The target is the NTF2-related export protein from Meloidogyne.

Target sequence: MAYNTNFDQVGQAFIAHYYSKFDVPDVAARTAGLTDLYDADLSFMTFEGTPVRGRAAILEKFGSLQFRSIQHAITMTDCQPLPDGSILVTVIGQLKTDDDPVNSFNHCFVLKPNTTGSFYISNEIFRLILH

Starting binder sequence: QNANGFDDDELREFLAAAREIFKGKKDAEKALDKAQAVVDDPDATPGDIVVQFAKLRGALSLAYLKDPSLDYKVSQVFQFFETGHIFFKFTKGQ

The two are predicted to dock like this:
Amino acid sequence: MAYNTNFDQVGQAFIAHYYSKFDVPDVAARTAGLTDLYDADLSFMTFEGTPVRGRAAILEKFGSLQFRSIQHAITMTDCQPLPDGSILVTVIGQLKTDDDPVNSFNHCFVLKPNTTGSFYISNEIFRLILH
Amino acid sequence: QNANGFDDDELREFLAAAREIFKGKKDAEKALDKAQAVVDDPDATPGDIVVQFAKLRGALSLAYLKDPSLDYKVSQVFQFFETGHIFFKFTKGQ
């Protein structure tokens, strides 16, 4: 078991990459850009309280969201190394869809290393912060 | 200069374009200054550049959310981040 000493660099880069691929208007382009970030079987997302397991179901969930434009603006990203070389990441930010009011959100990730040294999302939680 | 694993000319061209688009946006200009400083630092590692540009994307996004009149100009900026030229590629081994 070894901690990743580059956990902050990896986590910050991964999160910026993630939203850069998410914040595109075309659903097919979003799906294509996010595909390799999830594992076919092992990725587990809870989206607004609803559990979704596996790459295909996760991407289908994102494709079902009813907006035409989206932009995430990250306020803070905190990263921690985990004993198995994984990285825990928590994000606080603001997002805007279409002409709707800006909402705050919390987004959490566990990034797990694969055999090639790249990372995939093993766990993910997304919550709007409503008030 | 490619010692940091990036095309420094491409980064500098992007920063100049972004600075024109976000002119007058004080917080965006501060983030652009920090990104410029890391590109200009001969000791900067690839990780230093990536972290600073991730923070830059965040700051430019916040400035955009505060001023929707930037709408068409901002697409050029976020297209740069979308292509992944600056961020490390993250893929799964299957």

Every structure here is a computed model of binder and target, and every outcome is a prediction rather than a measurement.

## Step 1: Gln94

Q: Should phenylalanine in place of the binder's Gln94 be considered a gain-of-binding variant?

A: No, it is predicted to lose binding. This terminal loop residue has no steady target contact as glutamine, and with phenylalanine the binder cannot be placed reliably. The contacts do not explain the loss. The starting design remains the parent sequence, on which the next substitution is made.

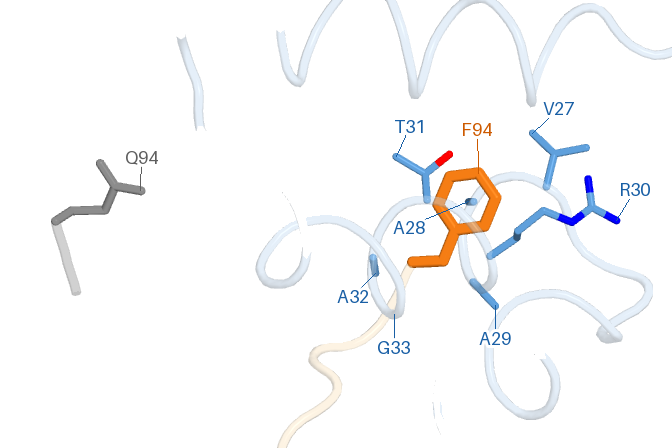
Phenylalanine (orange) in place of Gln94 (gray), overlaid on the parent's pose, with target residues Val27 to Gly33 in blue. Dashes in these pictures mark polar contacts in a single prediction; the text counts only contacts that most of the models share.

## Step 2: His85

Q: Does glutamate in place of His85 give this binder better affinity than the parent sequence has?

A: Yes, better predicted affinity. Neither side chain at this helix 5 position makes steady contact with the target. Farther along the helix, however, the binder's Thr91 gains a backbone-to-backbone hydrogen bond with target Phe119, so the benefit may come indirectly from how the helix sits. Glu85 is carried forward.

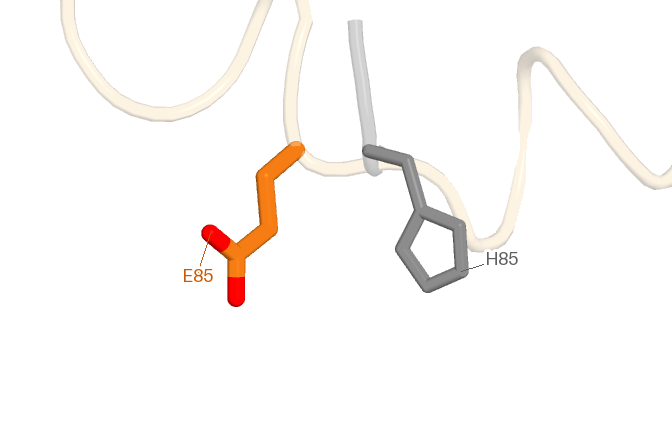
Glutamate in place of His85, with no target residue near enough to show.

## Step 3: Thr91

Q: Would proline in place of Thr91 hurt how this binder sticks to the target?

A: Yes, it is predicted to hurt badly. Thr91 rests against target Phe14 and His17, besides its backbone bond to Phe119, while the proline variant has no dependable binding arrangement. Proline lacks a backbone amide hydrogen and probably distorts helix 5. Threonine stays.

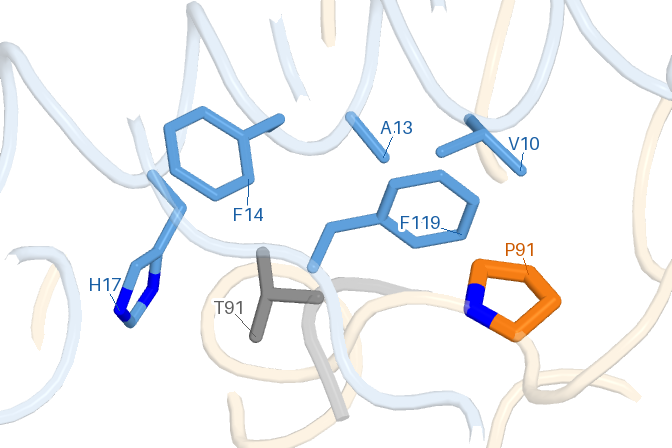
Proline in place of Thr91, overlaid on the parent's pose near target Phe14, His17 and Phe119.

## Step 4: Gly47

Q: What does asparagine in place of the binder's Gly47 do to binding?

A: It greatly weakens predicted binding. Gly47, in helix 3, just grazes target Gln9, and with asparagine the binder's position becomes uncertain. There may be too little room for a side chain where the helix approaches the target. The parent sequence is unchanged.

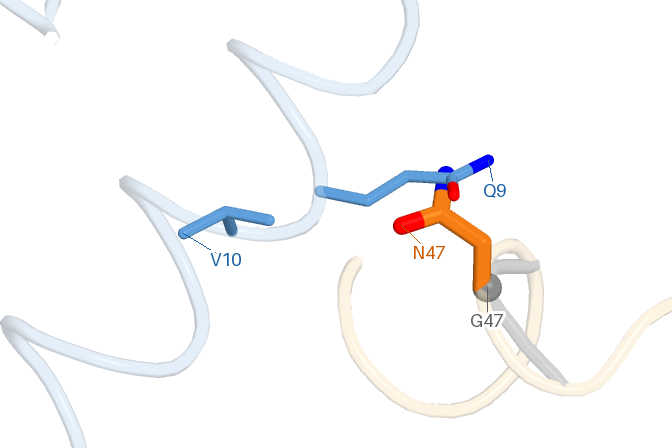
Asparagine in place of Gly47, overlaid on the parent's pose beside target Gln9 and Val10.

## Step 5: Phe87

Q: Gain, loss or no change from glutamine in place of the binder's Phe87?

A: A large predicted loss. From helix 5, Phe87 lies across Ala13, Ala16 and His17 on a target helix. The glutamine variant yields no reliable complex. Two alanines and a histidine ring plausibly offer a surface better suited to an aromatic face than to a flexible, polar amide. Phenylalanine is retained.

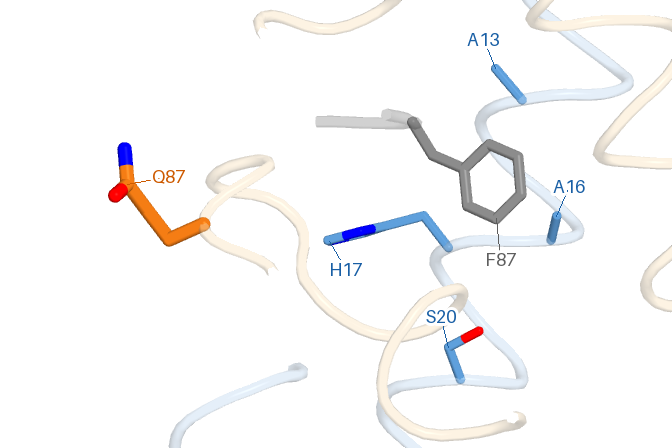
Glutamine in place of Phe87, overlaid on the parent's pose near target Ala13, Ala16 and His17.

## Step 6: Leu62

Q: Should proline in place of the binder's Leu62 count as a gain-of-binding variant?

A: No, predicted binding falls sharply. Leu62 meets Ala73 and Thr75 on a target strand, whereas the proline variant finds no convincing fit. Proline likely kinks helix 3 as well as removing a nonpolar contact. Leucine stays.

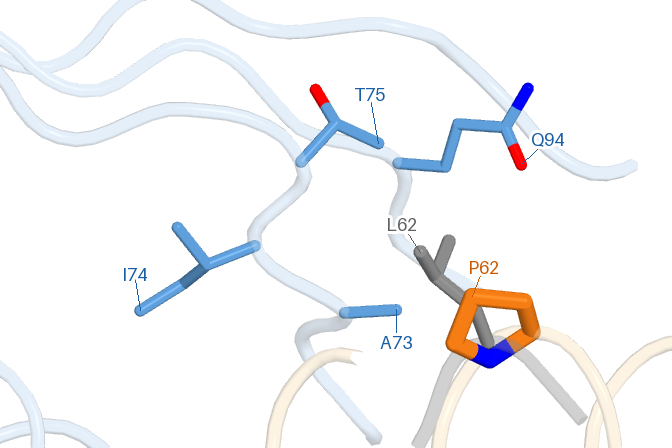
Proline in place of Leu62, overlaid on the parent's pose near target Ala73, Ile74 and Thr75.

## Step 7: Leu65

Q: Does alanine in place of Leu65 give this binder better affinity than its parent?

A: No, far poorer predicted affinity. Leu65 reaches from helix 3 to the target's strand residues Gln71, Ala73, Gln94 and Lys96. With alanine, the complex cannot be modeled with confidence. Since alanine suits helices well, the likely cause is the missing nonpolar bulk that spans this patch. The substitution is dropped.

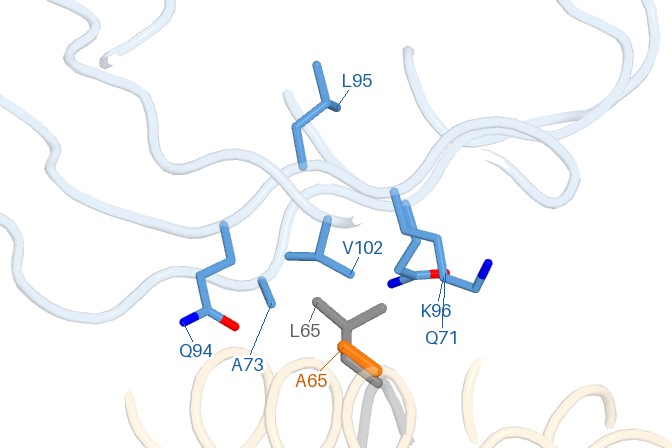
Alanine in place of Leu65, with target Gln71, Ala73, Gln94 and Lys96.

## Step 8: Thr91

Q: Would histidine in place of Thr91 hurt this binder's hold on the target?

A: Yes, it is predicted to hurt. Histidine keeps threonine's contacts with target Phe14 and His17 but lacks the backbone bond to Phe119. The binder's Glu82 also loses its backbone hydrogen bond to target Lys21. A rigid, polar ring may fit this largely nonpolar spot awkwardly and shift its neighbors. The parent sequence stands.

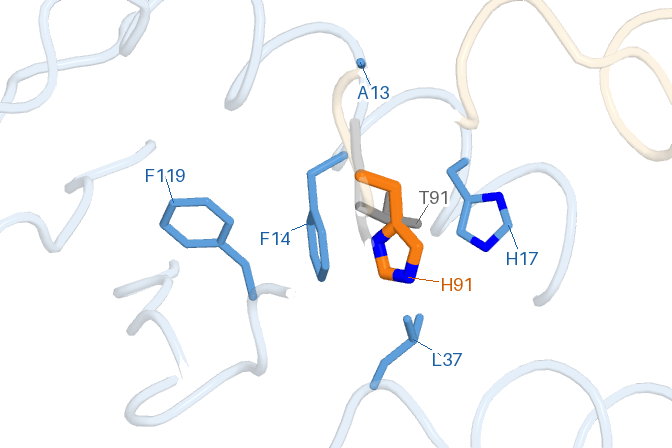
Histidine in place of Thr91, with target Phe14, His17 and Phe119.

## Step 9: Gly47

Q: What does glutamate in place of the binder's Gly47 do to binding?

A: It severely weakens computed binding. Glycine's faint contact with target Gln9 gives way to a complex with no trustworthy arrangement. Glutamate normally favors a helix more than glycine does, yet it fares like asparagine, which suggests crowding. Glycine stays.

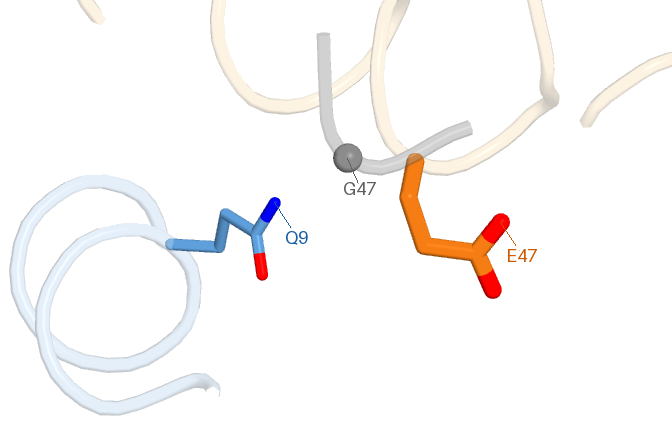
Glutamate in place of Gly47, beside target Gln9.

## Step 10: Tyr64

Q: Gain, loss or no change from asparagine in place of the binder's Tyr64?

A: Essentially no predicted change. Tyr64, in helix 3, leans on target Gln71, which the shorter asparagine only brushes. The binder's Ser61 switches to a backbone hydrogen bond with Gln71, its Phe78 loses contact with that residue, and its Arg57 loses a salt bridge to target Asp23. The tyrosine ring appears dispensable, but the parent sequence is kept.

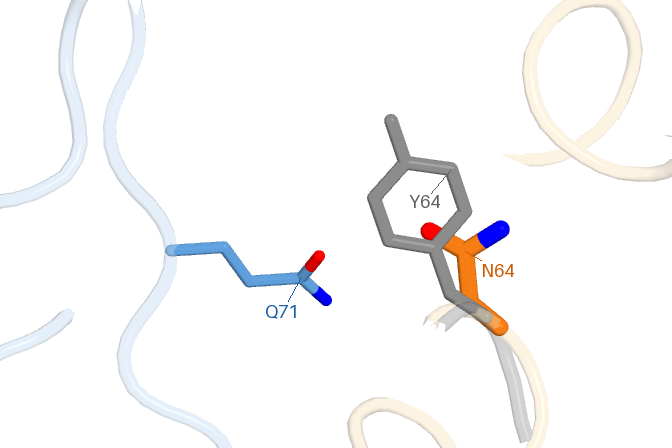
Asparagine in place of Tyr64, beside target Gln71.

## Step 11: Phe81

Q: Should glutamine in place of the binder's Phe81 be considered a gain-of-binding variant?

A: No, a large loss of binding is expected. Phe81, in helix 4, makes only glancing contact with target Ser20, yet the glutamine variant cannot be positioned reliably. So slight a contact hardly explains this, and the ring may instead support the binder's own fold. Phenylalanine remains.

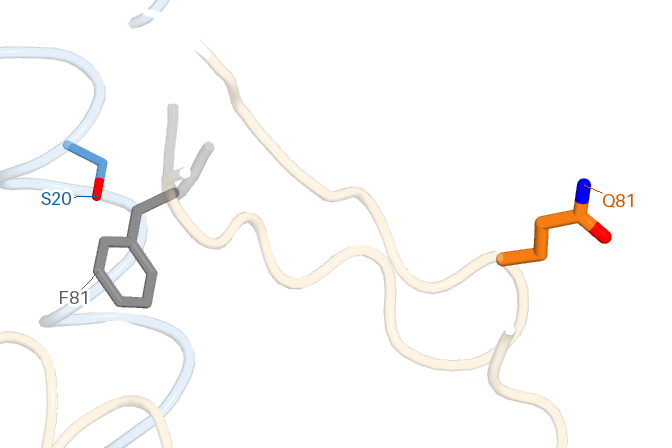
Glutamine in place of Phe81, overlaid on the parent's pose beside target Ser20.

## Step 12: Gly47

Q: Does histidine in place of Gly47 give this binder better affinity than the parent sequence has?

A: No, much poorer modeled affinity. Where glycine skims target Gln9, histidine leaves the binder's placement unresolved. An amide, an acid and a ring all do poorly here, consistent with a shortage of space or a need for glycine's backbone flexibility. Glycine is retained.

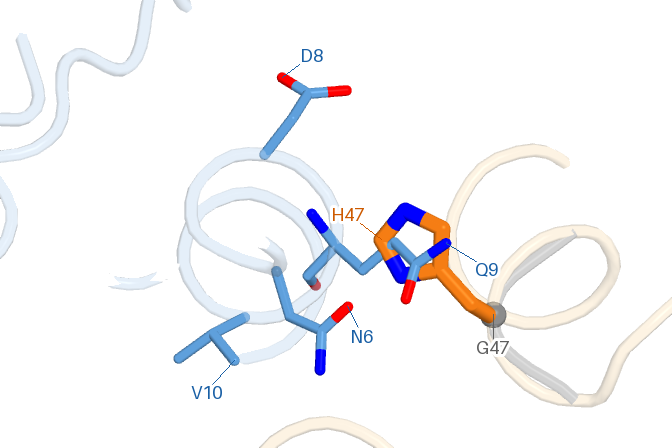
Histidine in place of Gly47, overlaid on the parent's pose near target Asn6, Asp8, Gln9 and Val10.

## Step 13: Asp48

Q: Would leucine in place of Asp48 hurt how this binder sticks?

A: Yes, it is expected to hurt. Asp48, in helix 3, lightly touches target Gln9, and leucine makes no lasting target contact. The position may be exposed to water, which would suit a charged group better than a greasy one with nothing to cover. Aspartate stays.

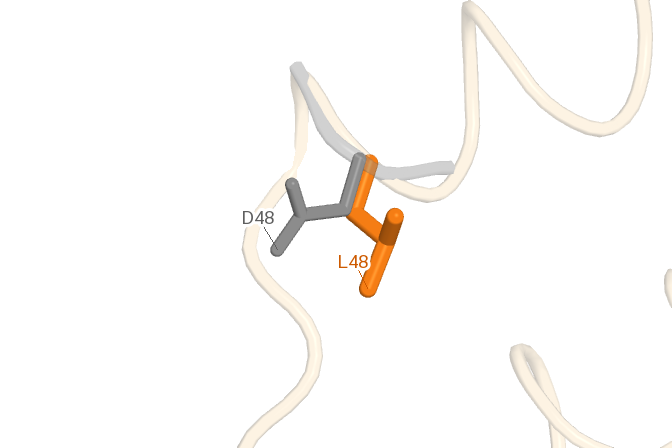
Leucine in place of Asp48, with no target residue close enough to appear.

## Step 14: Thr91

Q: What does tryptophan in place of the binder's Thr91 do to binding?

A: It weakens predicted binding. Tryptophan keeps the contacts with target Phe14 and His17 and also presses against Val10, Leu37, Leu111 and Phe119, although the backbone bond to Phe119 disappears. The binder's Gln94 gains contact with target Val10. Wider contact need not mean a better fit, and the bulky ring may be hard to accommodate. It is not adopted.

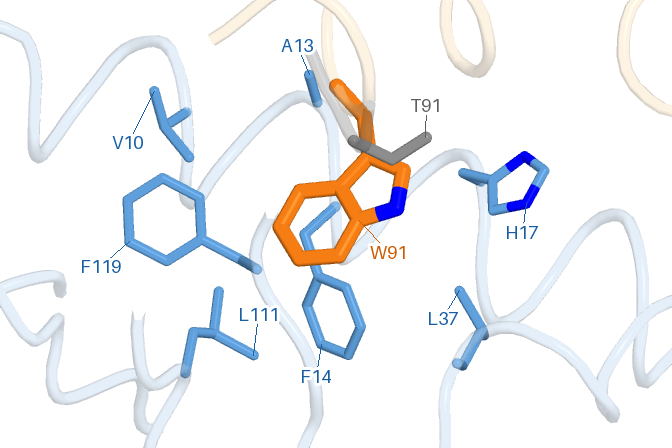
Tryptophan in place of Thr91, with target Val10, Phe14, His17, Leu37, Leu111 and Phe119.

## Step 15: Ala54

Q: Gain, loss or no change from threonine in place of the binder's Ala54?

A: A large computed loss. Ala54, in helix 3, sits against target Gln12, and with threonine no well-defined complex emerges. Threonine branches close to the backbone, so it could both crowd this contact and destabilize the helix. Alanine is kept.

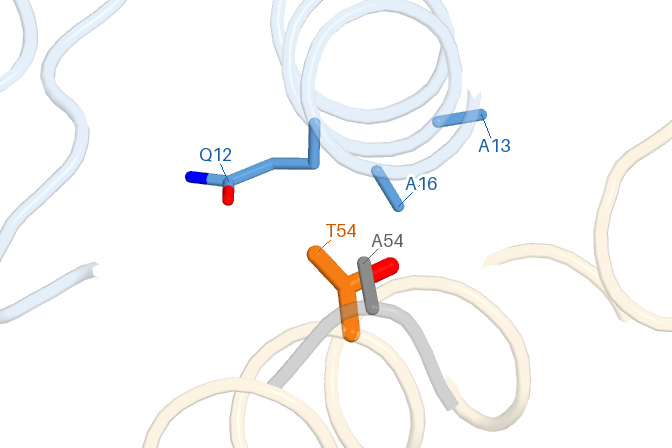
Threonine in place of Ala54, with target Gln12, Ala13 and Ala16.

## Step 16: Tyr64

Q: Should histidine in place of the binder's Tyr64 count as a gain-of-binding variant?

A: Yes, it is predicted to gain binding. Tyrosine simply rests against target Gln71, while histidine forms a hydrogen bond with it. The binder's Ser61 switches to a backbone bond with Gln71, and its Phe78 loses contact there. Both shifts also accompany asparagine, which brings no gain, so histidine's own bond is the likelier benefit. His64 joins Glu85 in the parent sequence.

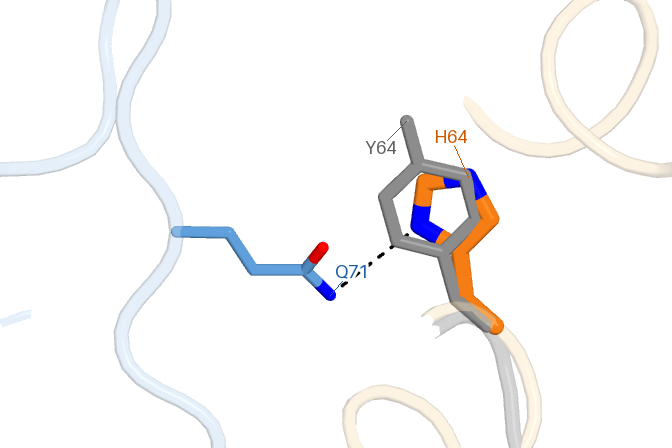
Histidine in place of Tyr64, beside target Gln71.

## Step 17: Thr91

Q: Does leucine in place of Thr91 give this binder better affinity than its parent?

A: Yes, far better predicted affinity. In the current parent, Thr91 contacts target Ala13 and Phe14, and leucine extends this to Val10 and His17. Its nonpolar, helix-friendly side chain seems to fill the patch more fully than threonine, while adapting more easily than the rings of histidine or tryptophan. Leu91 is carried forward.

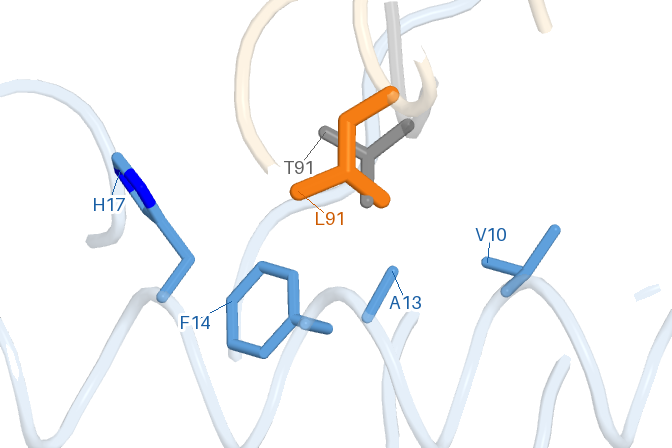
Leucine in place of Thr91, with target Val10, Ala13, Phe14 and His17.

## Step 18: Thr83

Q: Would glutamine in place of Thr83 hurt this binder's hold on the target?

A: No, the prediction is for no real effect. Neither residue at this helix 4 position engages the target steadily, which may explain the tolerance. The binder's Arg57 loses its hydrogen bond to target Ser20 at little apparent cost. The parent sequence keeps threonine.

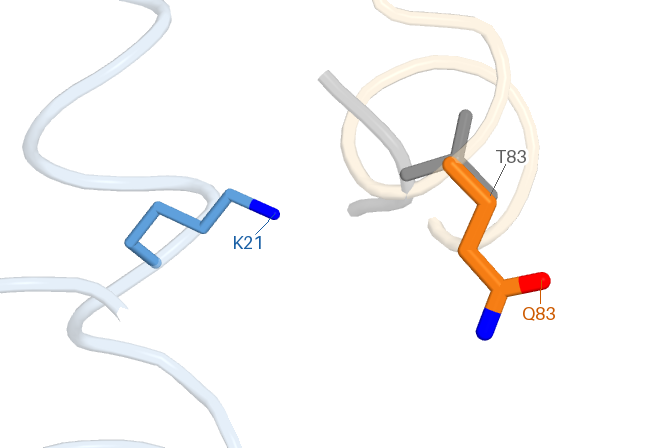
Glutamine in place of Thr83, near target Lys21.

## Step 19: Phe87

Q: What does aspartate in place of the binder's Phe87 do to binding?

A: It greatly weakens modeled binding. Aspartate still touches target Ala13, Ala16 and His17, and even adds a hydrogen bond to His17. Meanwhile the binder's Phe90 loses contact with target Ala13, and its Arg57 loses the bond to target Ser20. As with glutamine, a polar group seems unable to replace the broad nonpolar ring, and burying a charge probably adds to the cost. Phenylalanine stays.

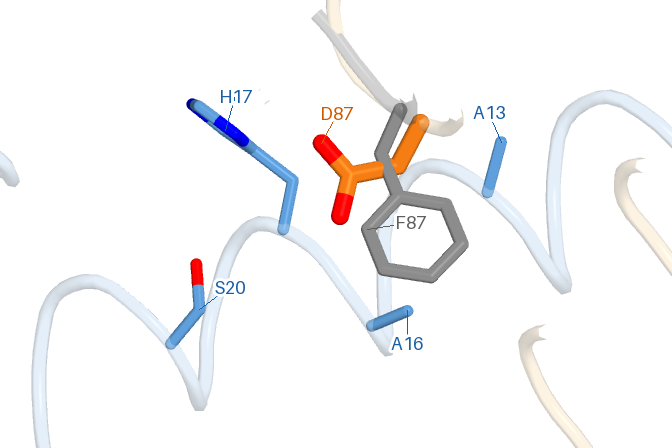
Aspartate in place of Phe87, with target Ala13, Ala16, His17 and Ser20.

## What this target wants

The best design of the series carries His64, Glu85 and Leu91, and is predicted to bind far better than the starting design, with a confidently modeled interface.

Final binder sequence: QNANGFDDDELREFLAAAREIFKGKKDAEKALDKAQAVVDDPDATPGDIVVQFAKLRGALSLAHLKDPSLDYKVSQVFQFFETGEIFFKFLKGQ

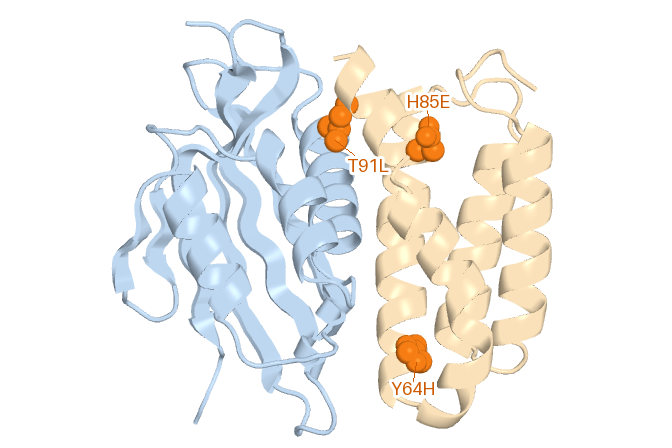
The whole final complex, with the target pale blue, the binder pale orange and side chains that differ from the start as orange spheres.

The predictions favor nonpolar coverage of two target surfaces. The first is the helical face bearing Val10, Ala13, Phe14, Ala16 and His17, covered by the binder's Phe87 and Leu91 with help from Val50, Phe88 and Phe90. Among the residues tried, an aromatic ring does best at binder position 87 and a medium-sized aliphatic chain at 91. The second is the strand surface around target Ala73, met by the binder's Leu62 and Leu65, where position 65 appears to need leucine's reach.

Polar contacts border these patches. Histidine is favored at binder position 64, where it hydrogen bonds to target Gln71, as does the binder's Ser61. The final model also links the binder's Arg57, Glu82 and Gln94 to target Ser20, Lys21 and Asn6, respectively. The predictions prefer small residues at binder positions 47 and 54, glycine and alanine, and they favor the binder's Asp48, Phe81 and Glu85 despite little or no direct contact.

They disfavor proline in the contact helices, larger side chains at binder positions 47 and 54, polar replacements for Phe81 or Phe87, bulky rings at 91, and the greasy replacements tried at 48 and 94. An added contact or hydrogen bond appears to help only when the side chain also suits the size and polarity of its site.